Researcher: The binder covers a mostly helical surface on the target, a DUF2267 domain-containing protein from the Terrabacteria group.

The target sequence, possibly a single domain, is MTDPNQNPAPEDNNQPSASVEEVVQERVDRAKSIARKEEVLEIYEDLLQTIWNRIMPTLGRVTVTAIMERALVLTAEKYPLIKNLEATAEGVSFEVLRQRLGEEEKPVLREALKEVITNLIDILAMLTGDILVRQLLKEIEGRRLI

The starting binder is MNKFEFLKNLSPKEFKRKLKEFLEYAEKKDDPETKILLKIFKKYGGGNEEIFLKAVYENPDLAVIMEALFEEFEKRLQ

Predicted complex (target, then binder):
Amino acid sequence: MTDPNQNPAPEDNNQPSASVEEVVQERVDRAKSIARKEEVLEIYEDLLQTIWNRIMPTLGRVTVTAIMERALVLTAEKYPLIKNLEATAEGVSFEVLRQRLGEEEKPVLREALKEVITNLIDILAMLTGDILVRQLLKEIEGRRLI
Amino acid sequence: MNKFEFLKNLSPKEFKRKLKEFLEYAEKKDDPETKILLKIFKKYGGGNEEIFLKAVYENPDLAVIMEALFEEFEKRLQ
Repeated sequence: MTDPNQNPAPEDNNQPSASVEEVVQERVDRAKSIARKEEVLEIYEDLLQTIWNRIMPTLGRVTVTAIMERALVLTAEKYPLIKNLEATAEGVSFEVLRQRLGEEEKPVLREALKEVITNLIDILAMLTGDILVRQLLKEIEGRRLI
Repeated sequence: MNKFEFLKNLSPKEFKRKLKEFLEYAEKKDDPETKILLKIFKKYGGGNEEIFLKAVYENPDLAVIMEALFEEFEKRLQ
């Protein structure tokens, strides 16, 4: 059985200054409780589009596309299946990934997609500082109620 | 695909010359790409082109972003 008492969880309502990695992990943990493989793809596809829609007006299409592409490249170094995601001017396309996802790759799918988000958020923080990232993470958390 | 080819082919002098041209252009425009160029330059250069050049060369993520922006501004200035 799962044994969470070996690691008493942090407070349920998270501290206001949660790190990028902690926020991403919390989002991923909720996805585990409800997701199958196809649902994982839909959750991350929606999340990436949400991020794109929120930052594009502020950063511009050229910058956002470059950030997305860089995050994919970094992630693909560790998780080759991420080479099948494509950064486009309209967002990240999952078409090729859905077509080519094999049985061998399914166990690492969630970890790979989580790494994409982590790399993306780290690049955003590098470019714009923590204030924009904090606002984005707050908006992402708010949308999970829908 | 050699996404860094543009920046790698620029000497430091050429990089600083292009940066100055793009910053002057960006000061005159009010759109997201020009705003972000000015913001990045302030953050990493503090108004100093030599400091900014060093930051771009030492930070691969910043370099990728700056290459995309330089390419865009080349197109706009033609």

What does that surface offer?

Modeller: A hydrophobic patch around target L59, V62, I67, M126 and L127, bordered by exposed backbone and charged E69 and R70. The binder covers it mainly with helices 3 and 5. Every structure and outcome here is computed, with nothing measured.

Researcher: Each step changes the binder and is compared with the parent, the best design so far. What does D61L do in helix 5?

Modeller: It is predicted to bind much more weakly. Aspartate forms a salt bridge with target R70 and rests against I123. Leucine touches both and reaches M126, but cannot hydrogen-bond to arginine, which probably outweighs the added packing.

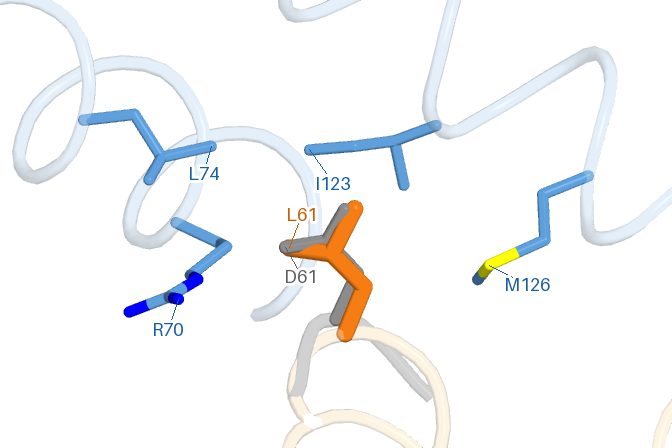
D61L beside target R70, L74, I123 and M126, with the old side chain gray, the new one orange and target residues blue. These views use one predicted model apiece and draw its polar contacts as dashes; the text follows the consensus of the predictions, so the two can differ.

Researcher: And its neighbour, L62A?

Modeller: A large predicted loss. Leucine lies against target M126, while the alanine variant has no reliable placement. A methyl group is probably too short to cover the methionine.

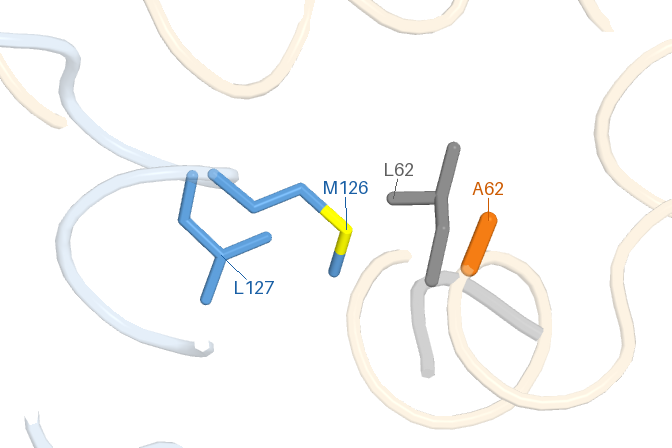
L62A with target M126 and L127.

Researcher: What about I65Q, further along helix 5?

Modeller: Predicted affinity falls steeply. Isoleucine nestles against target A66, I67 and L127. With glutamine the docking becomes uncertain, plausibly because its amide finds no polar partner among those side chains.

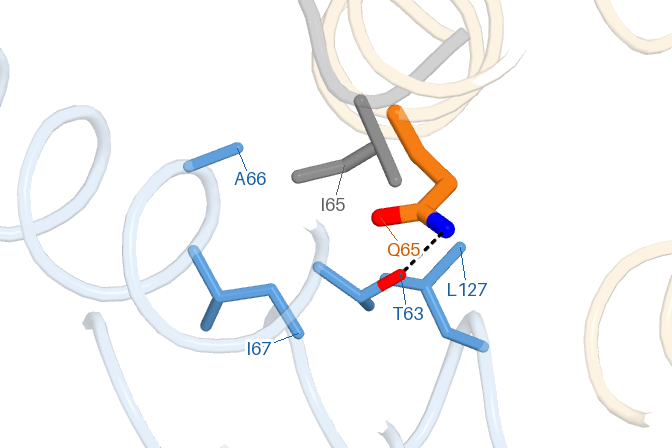
I65Q among target T63, A66, I67 and L127.

Researcher: How does E72K fare in the same helix?

Modeller: It underperforms badly in silico. Glutamate lies against target V62, and the lysine variant has no dependable bound position. Charge reversal may matter, but a valine contact does not explain it.

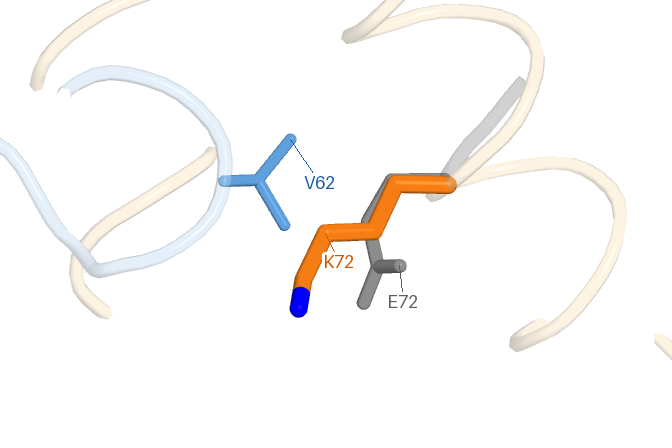
E72K near target V62, with the variant laid onto the earlier design's pose.

Researcher: Back at position 65, what does I65A give?

Modeller: The predicted effect is strongly negative, with the docking again unresolved. Alanine is nonpolar but probably cannot fill the space against target A66, I67 and L127. Taken with glutamine, this suggests the site needs both bulk and hydrophobicity.

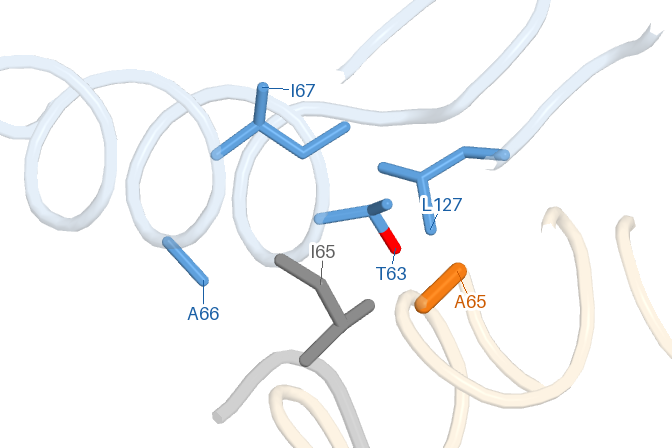
I65A among target T63, A66, I67 and L127.

Researcher: What happens with K39N in helix 3?

Modeller: A large predicted loss. Lysine leans on target T128, and the asparagine variant cannot be placed reliably. Asparagine is shorter and less comfortable in helices, either of which could contribute.

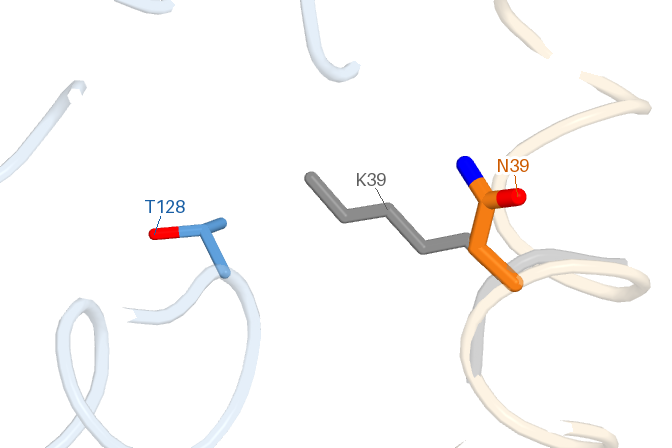
K39N beside target T128.

Researcher: And E33F, earlier in that helix?

Modeller: It is predicted to bind far more weakly. Glutamate sits against target G60 and V62 and hydrogen-bonds to the backbone of R61 and V62. Phenylalanine loses those bonds and touches L59 instead. The interface shifts: binder L69, E71 and E72 pick up target T63, V62 and G60 respectively, while binder P32 leaves G60 and V64 leaves R70.

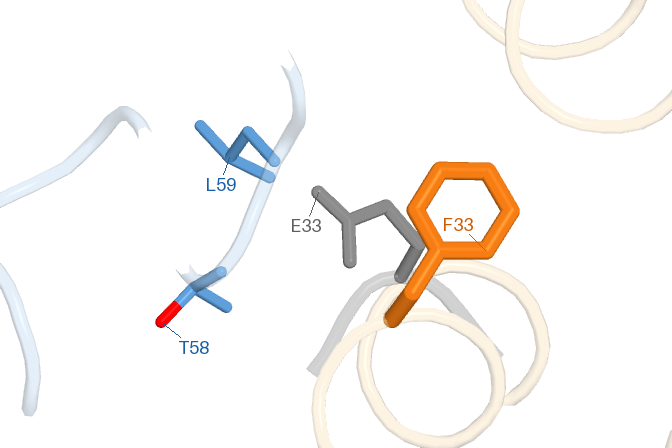
E33F near target T58 and L59, with the old binder laid onto the new pose.

Researcher: What about E33A?

Modeller: Predicted affinity drops sharply, and no convincing complex emerges. Neither a small nor a large nonpolar side chain can replace glutamate's bonds to the target backbone at R61 and V62, so those bonds probably anchor this end.

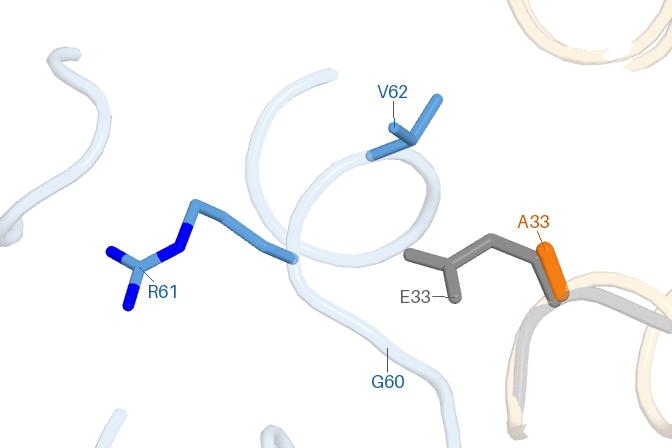
E33A near target G60, R61 and V62, with the variant laid onto the earlier design's pose.

Researcher: How does I36M do, a helical turn away?

Modeller: It outperforms the parent in silico. Isoleucine touches target L59; methionine keeps that contact and extends to T63. Its longer, flexible chain seems to fit this surface better. This design becomes the parent.

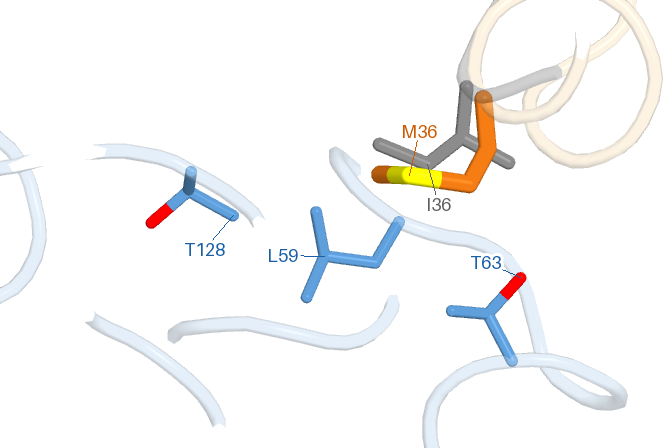
I36M with target L59, T63 and T128.

Researcher: What does E72K do on this parent?

Modeller: Again, a large predicted loss. Glutamate still touches target V62, and lysine still leaves the docking uncertain, so M36 does not compensate.

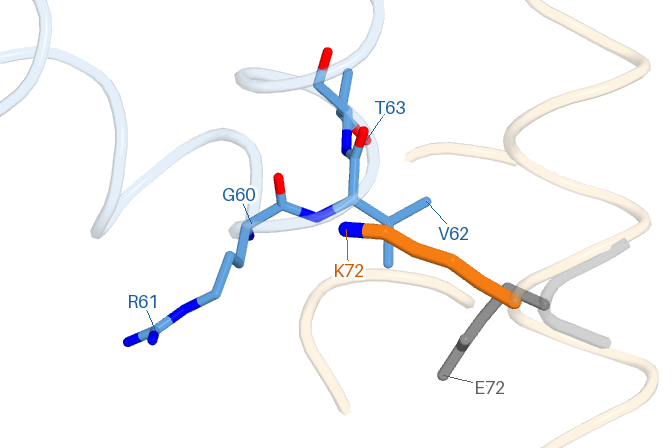
E72K near target G60, R61, V62 and T63, with the variant laid onto the earlier design's pose.

Researcher: And L62E?

Modeller: The predicted effect is strongly negative. Leucine's packing against target M126 gives way to an unresolved complex. Glutamate is longer than alanine but charged, so the two results suggest a need for a sizeable nonpolar group.

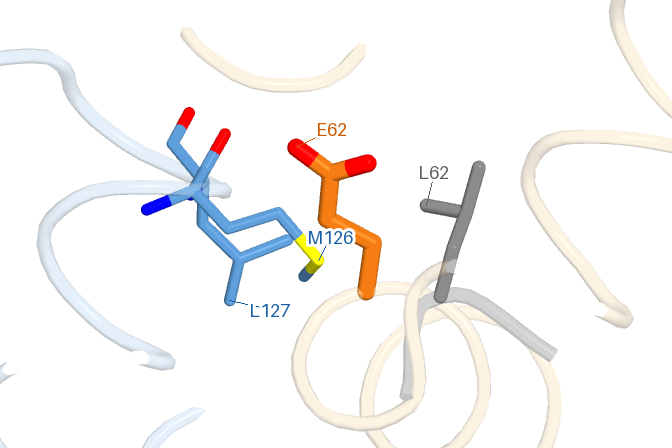
L62E near target M126 and L127, with the variant laid onto the earlier design's pose.

Researcher: What comes of E72I?

Modeller: It is predicted to bind much more weakly. Isoleucine might seem a natural partner for target V62, yet this variant has no trustworthy placement either. Both replacements remove the carboxylate, which may matter, though the contacts do not show why.

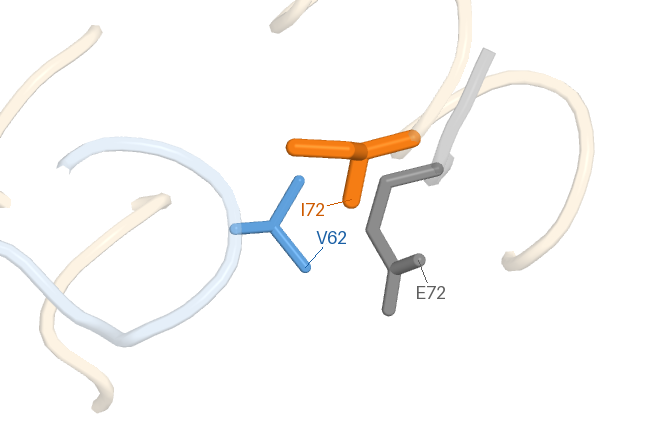
E72I beside target V62.

Researcher: What about Y44F in helix 3?

Modeller: Predicted affinity rises. Tyrosine hydrogen-bonds to the backbone of target M126, whereas phenylalanine, lacking the hydroxyl, packs against M126 and L127. Binder K43 also gains contact with L127, while D61 loses its packing against M126. Hydrophobic contact here seems worth more than the hydrogen bond. The parent now carries I36M+Y44F.

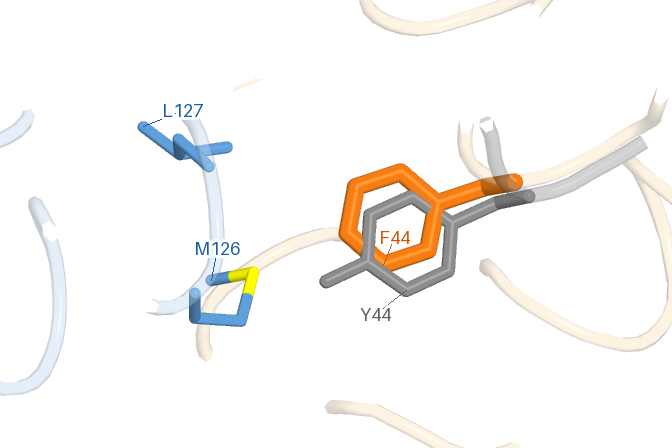
Y44F with target M126 and L127.

Researcher: And L69F in helix 5?

Modeller: A predicted loss. Leucine only grazes target V62 and T63, and phenylalanine presses against both. However, binder K43 loses its hydrogen bond to target M126, L62 loses its packing there, and I65 leaves A66. The ring may nudge the binder away from more useful contacts.

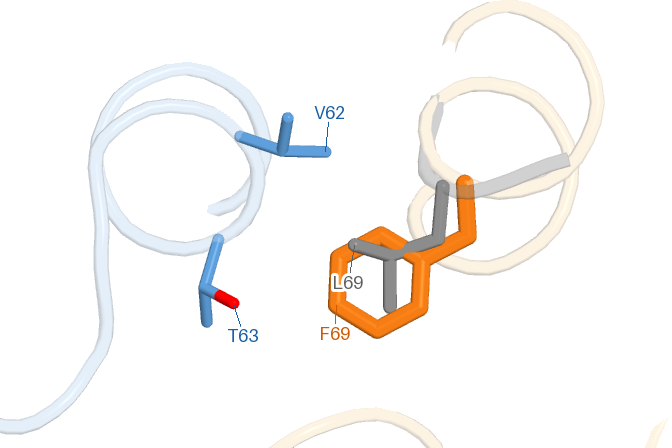
L69F beside target V62 and T63.

Researcher: How does D61N compare?

Modeller: Predicted affinity is essentially unchanged, so the parent stays. The salt bridge to target R70 becomes a hydrogen bond, and asparagine touches M126, while binder K43 loses its packing against L127. Set beside leucine, this suggests that a polar partner for R70 matters more than a negative charge.

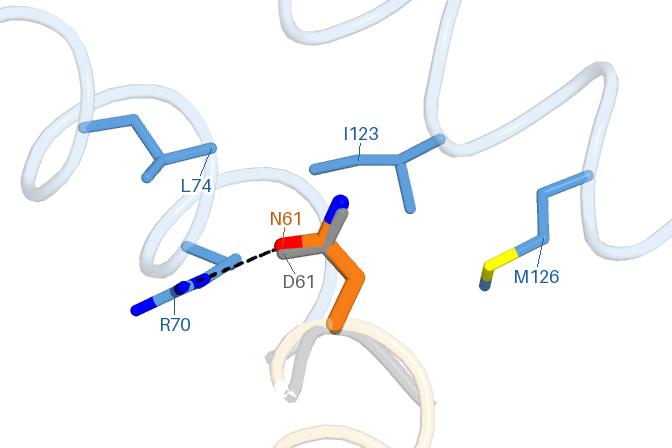
D61N with target R70, L74, I123 and M126.

Researcher: What does K39F do?

Modeller: The predicted effect is neutral, and the change is not kept. In this parent lysine has no persistent target contact, and phenylalanine merely brushes target L127 and T128. Binder L69 gains V62, but K43's bond to M126, L62's packing there and I65's contact with A66 disappear. Lysine itself seems dispensable here, and the contacts leave asparagine's result on the earlier parent unexplained.

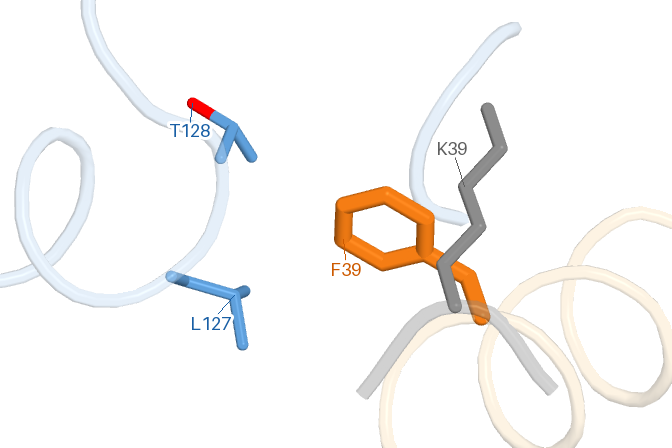
K39F beside target L127 and T128.

Researcher: And K43R, also in helix 3?

Modeller: It ties with the parent in silico, so lysine stays. Both residues lie against target L127 and hydrogen-bond to the backbone of M126, and arginine also bonds to the backbone of A125 and L127. Those additions may bring little because they compete with water.

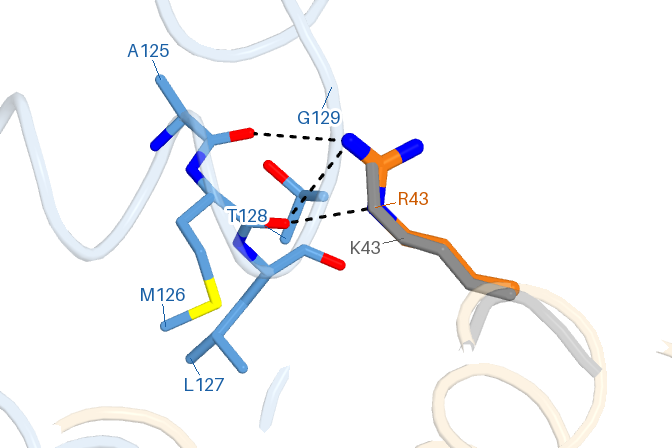
K43R with target A125, M126, L127, T128 and G129.

Researcher: What about N59Y, in a binder loop?

Modeller: Predicted affinity falls a long way. Asparagine scarcely reaches target M126, yet tyrosine leaves the complex poorly defined. So faint a contact does not explain this; the ring might crowd the interface or disturb the loop.

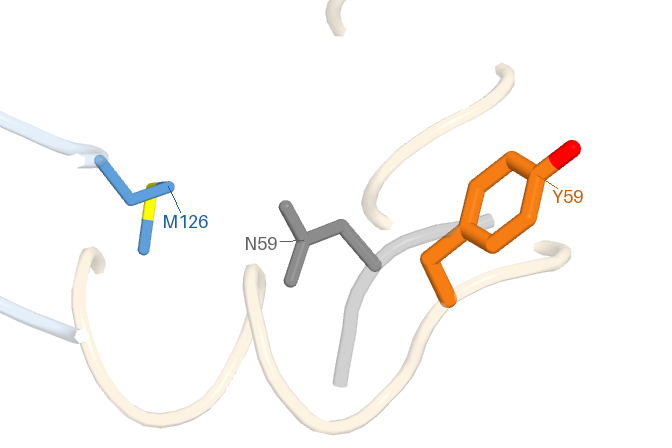
N59Y near target M126, with the variant laid onto the earlier design's pose.

Researcher: And I40F in helix 3?

Modeller: There is no clear predicted gain or loss, so isoleucine stays. Either side chain rests on target L127. With the ring, binder M36 loses target T63, K43 loses its bond to M126, and L62 loses its packing there. The extra bulk seems tolerated without helping.

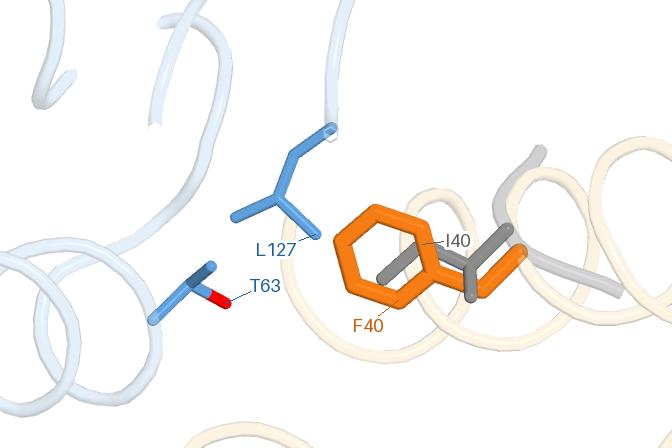
I40F with target T63 and L127.

Researcher: Which design is best overall?

Modeller: The one carrying I36M+Y44F. It is predicted to bind far more tightly than the start, with a confidently modelled interface.

Its sequence is MNKFEFLKNLSPKEFKRKLKEFLEYAEKKDDPETKMLLKIFKKFGGGNEEIFLKAVYENPDLAVIMEALFEEFEKRLQ

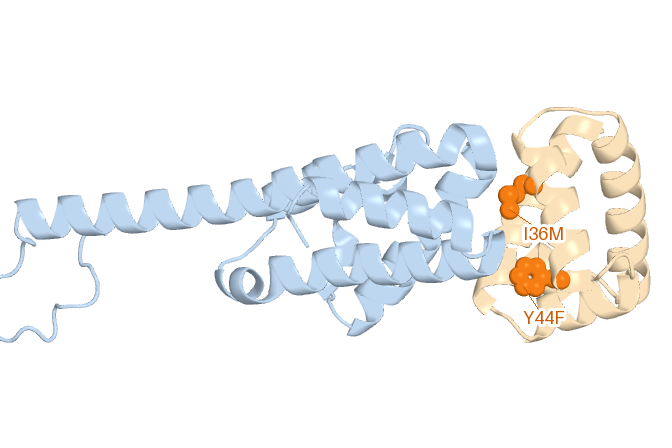
The final complex, with the target pale blue, the binder pale orange and the changed side chains, M36 and F44, as orange spheres.

Researcher: What does this target want from a binder?

Modeller: The predictions favor well-fitted hydrophobic side chains: binder M36 against target L59 and T63, F44 against M126 and L127, L62 against M126, and I65 against A66, I67 and L127. Isoleucine or phenylalanine at binder position 40 covers L127.

Around these, they favor E33 bonding to the target backbone at R61 and V62, aspartate or asparagine at 61 facing target R70, and lysine or arginine at 43 reaching the backbone around M126. Glutamate is preferred at 72, for unclear reasons. Binder K3's salt bridge to target E69, P32's contact with G60 and V64's with R70 persist, but are untested.

The predictions argue against small or polar residues at binder positions 62 and 65, nonpolar ones at 33 and 61, asparagine at 39, and aromatic rings at 59 and 69. Added contacts appear useful only when the rest of the interface still fits.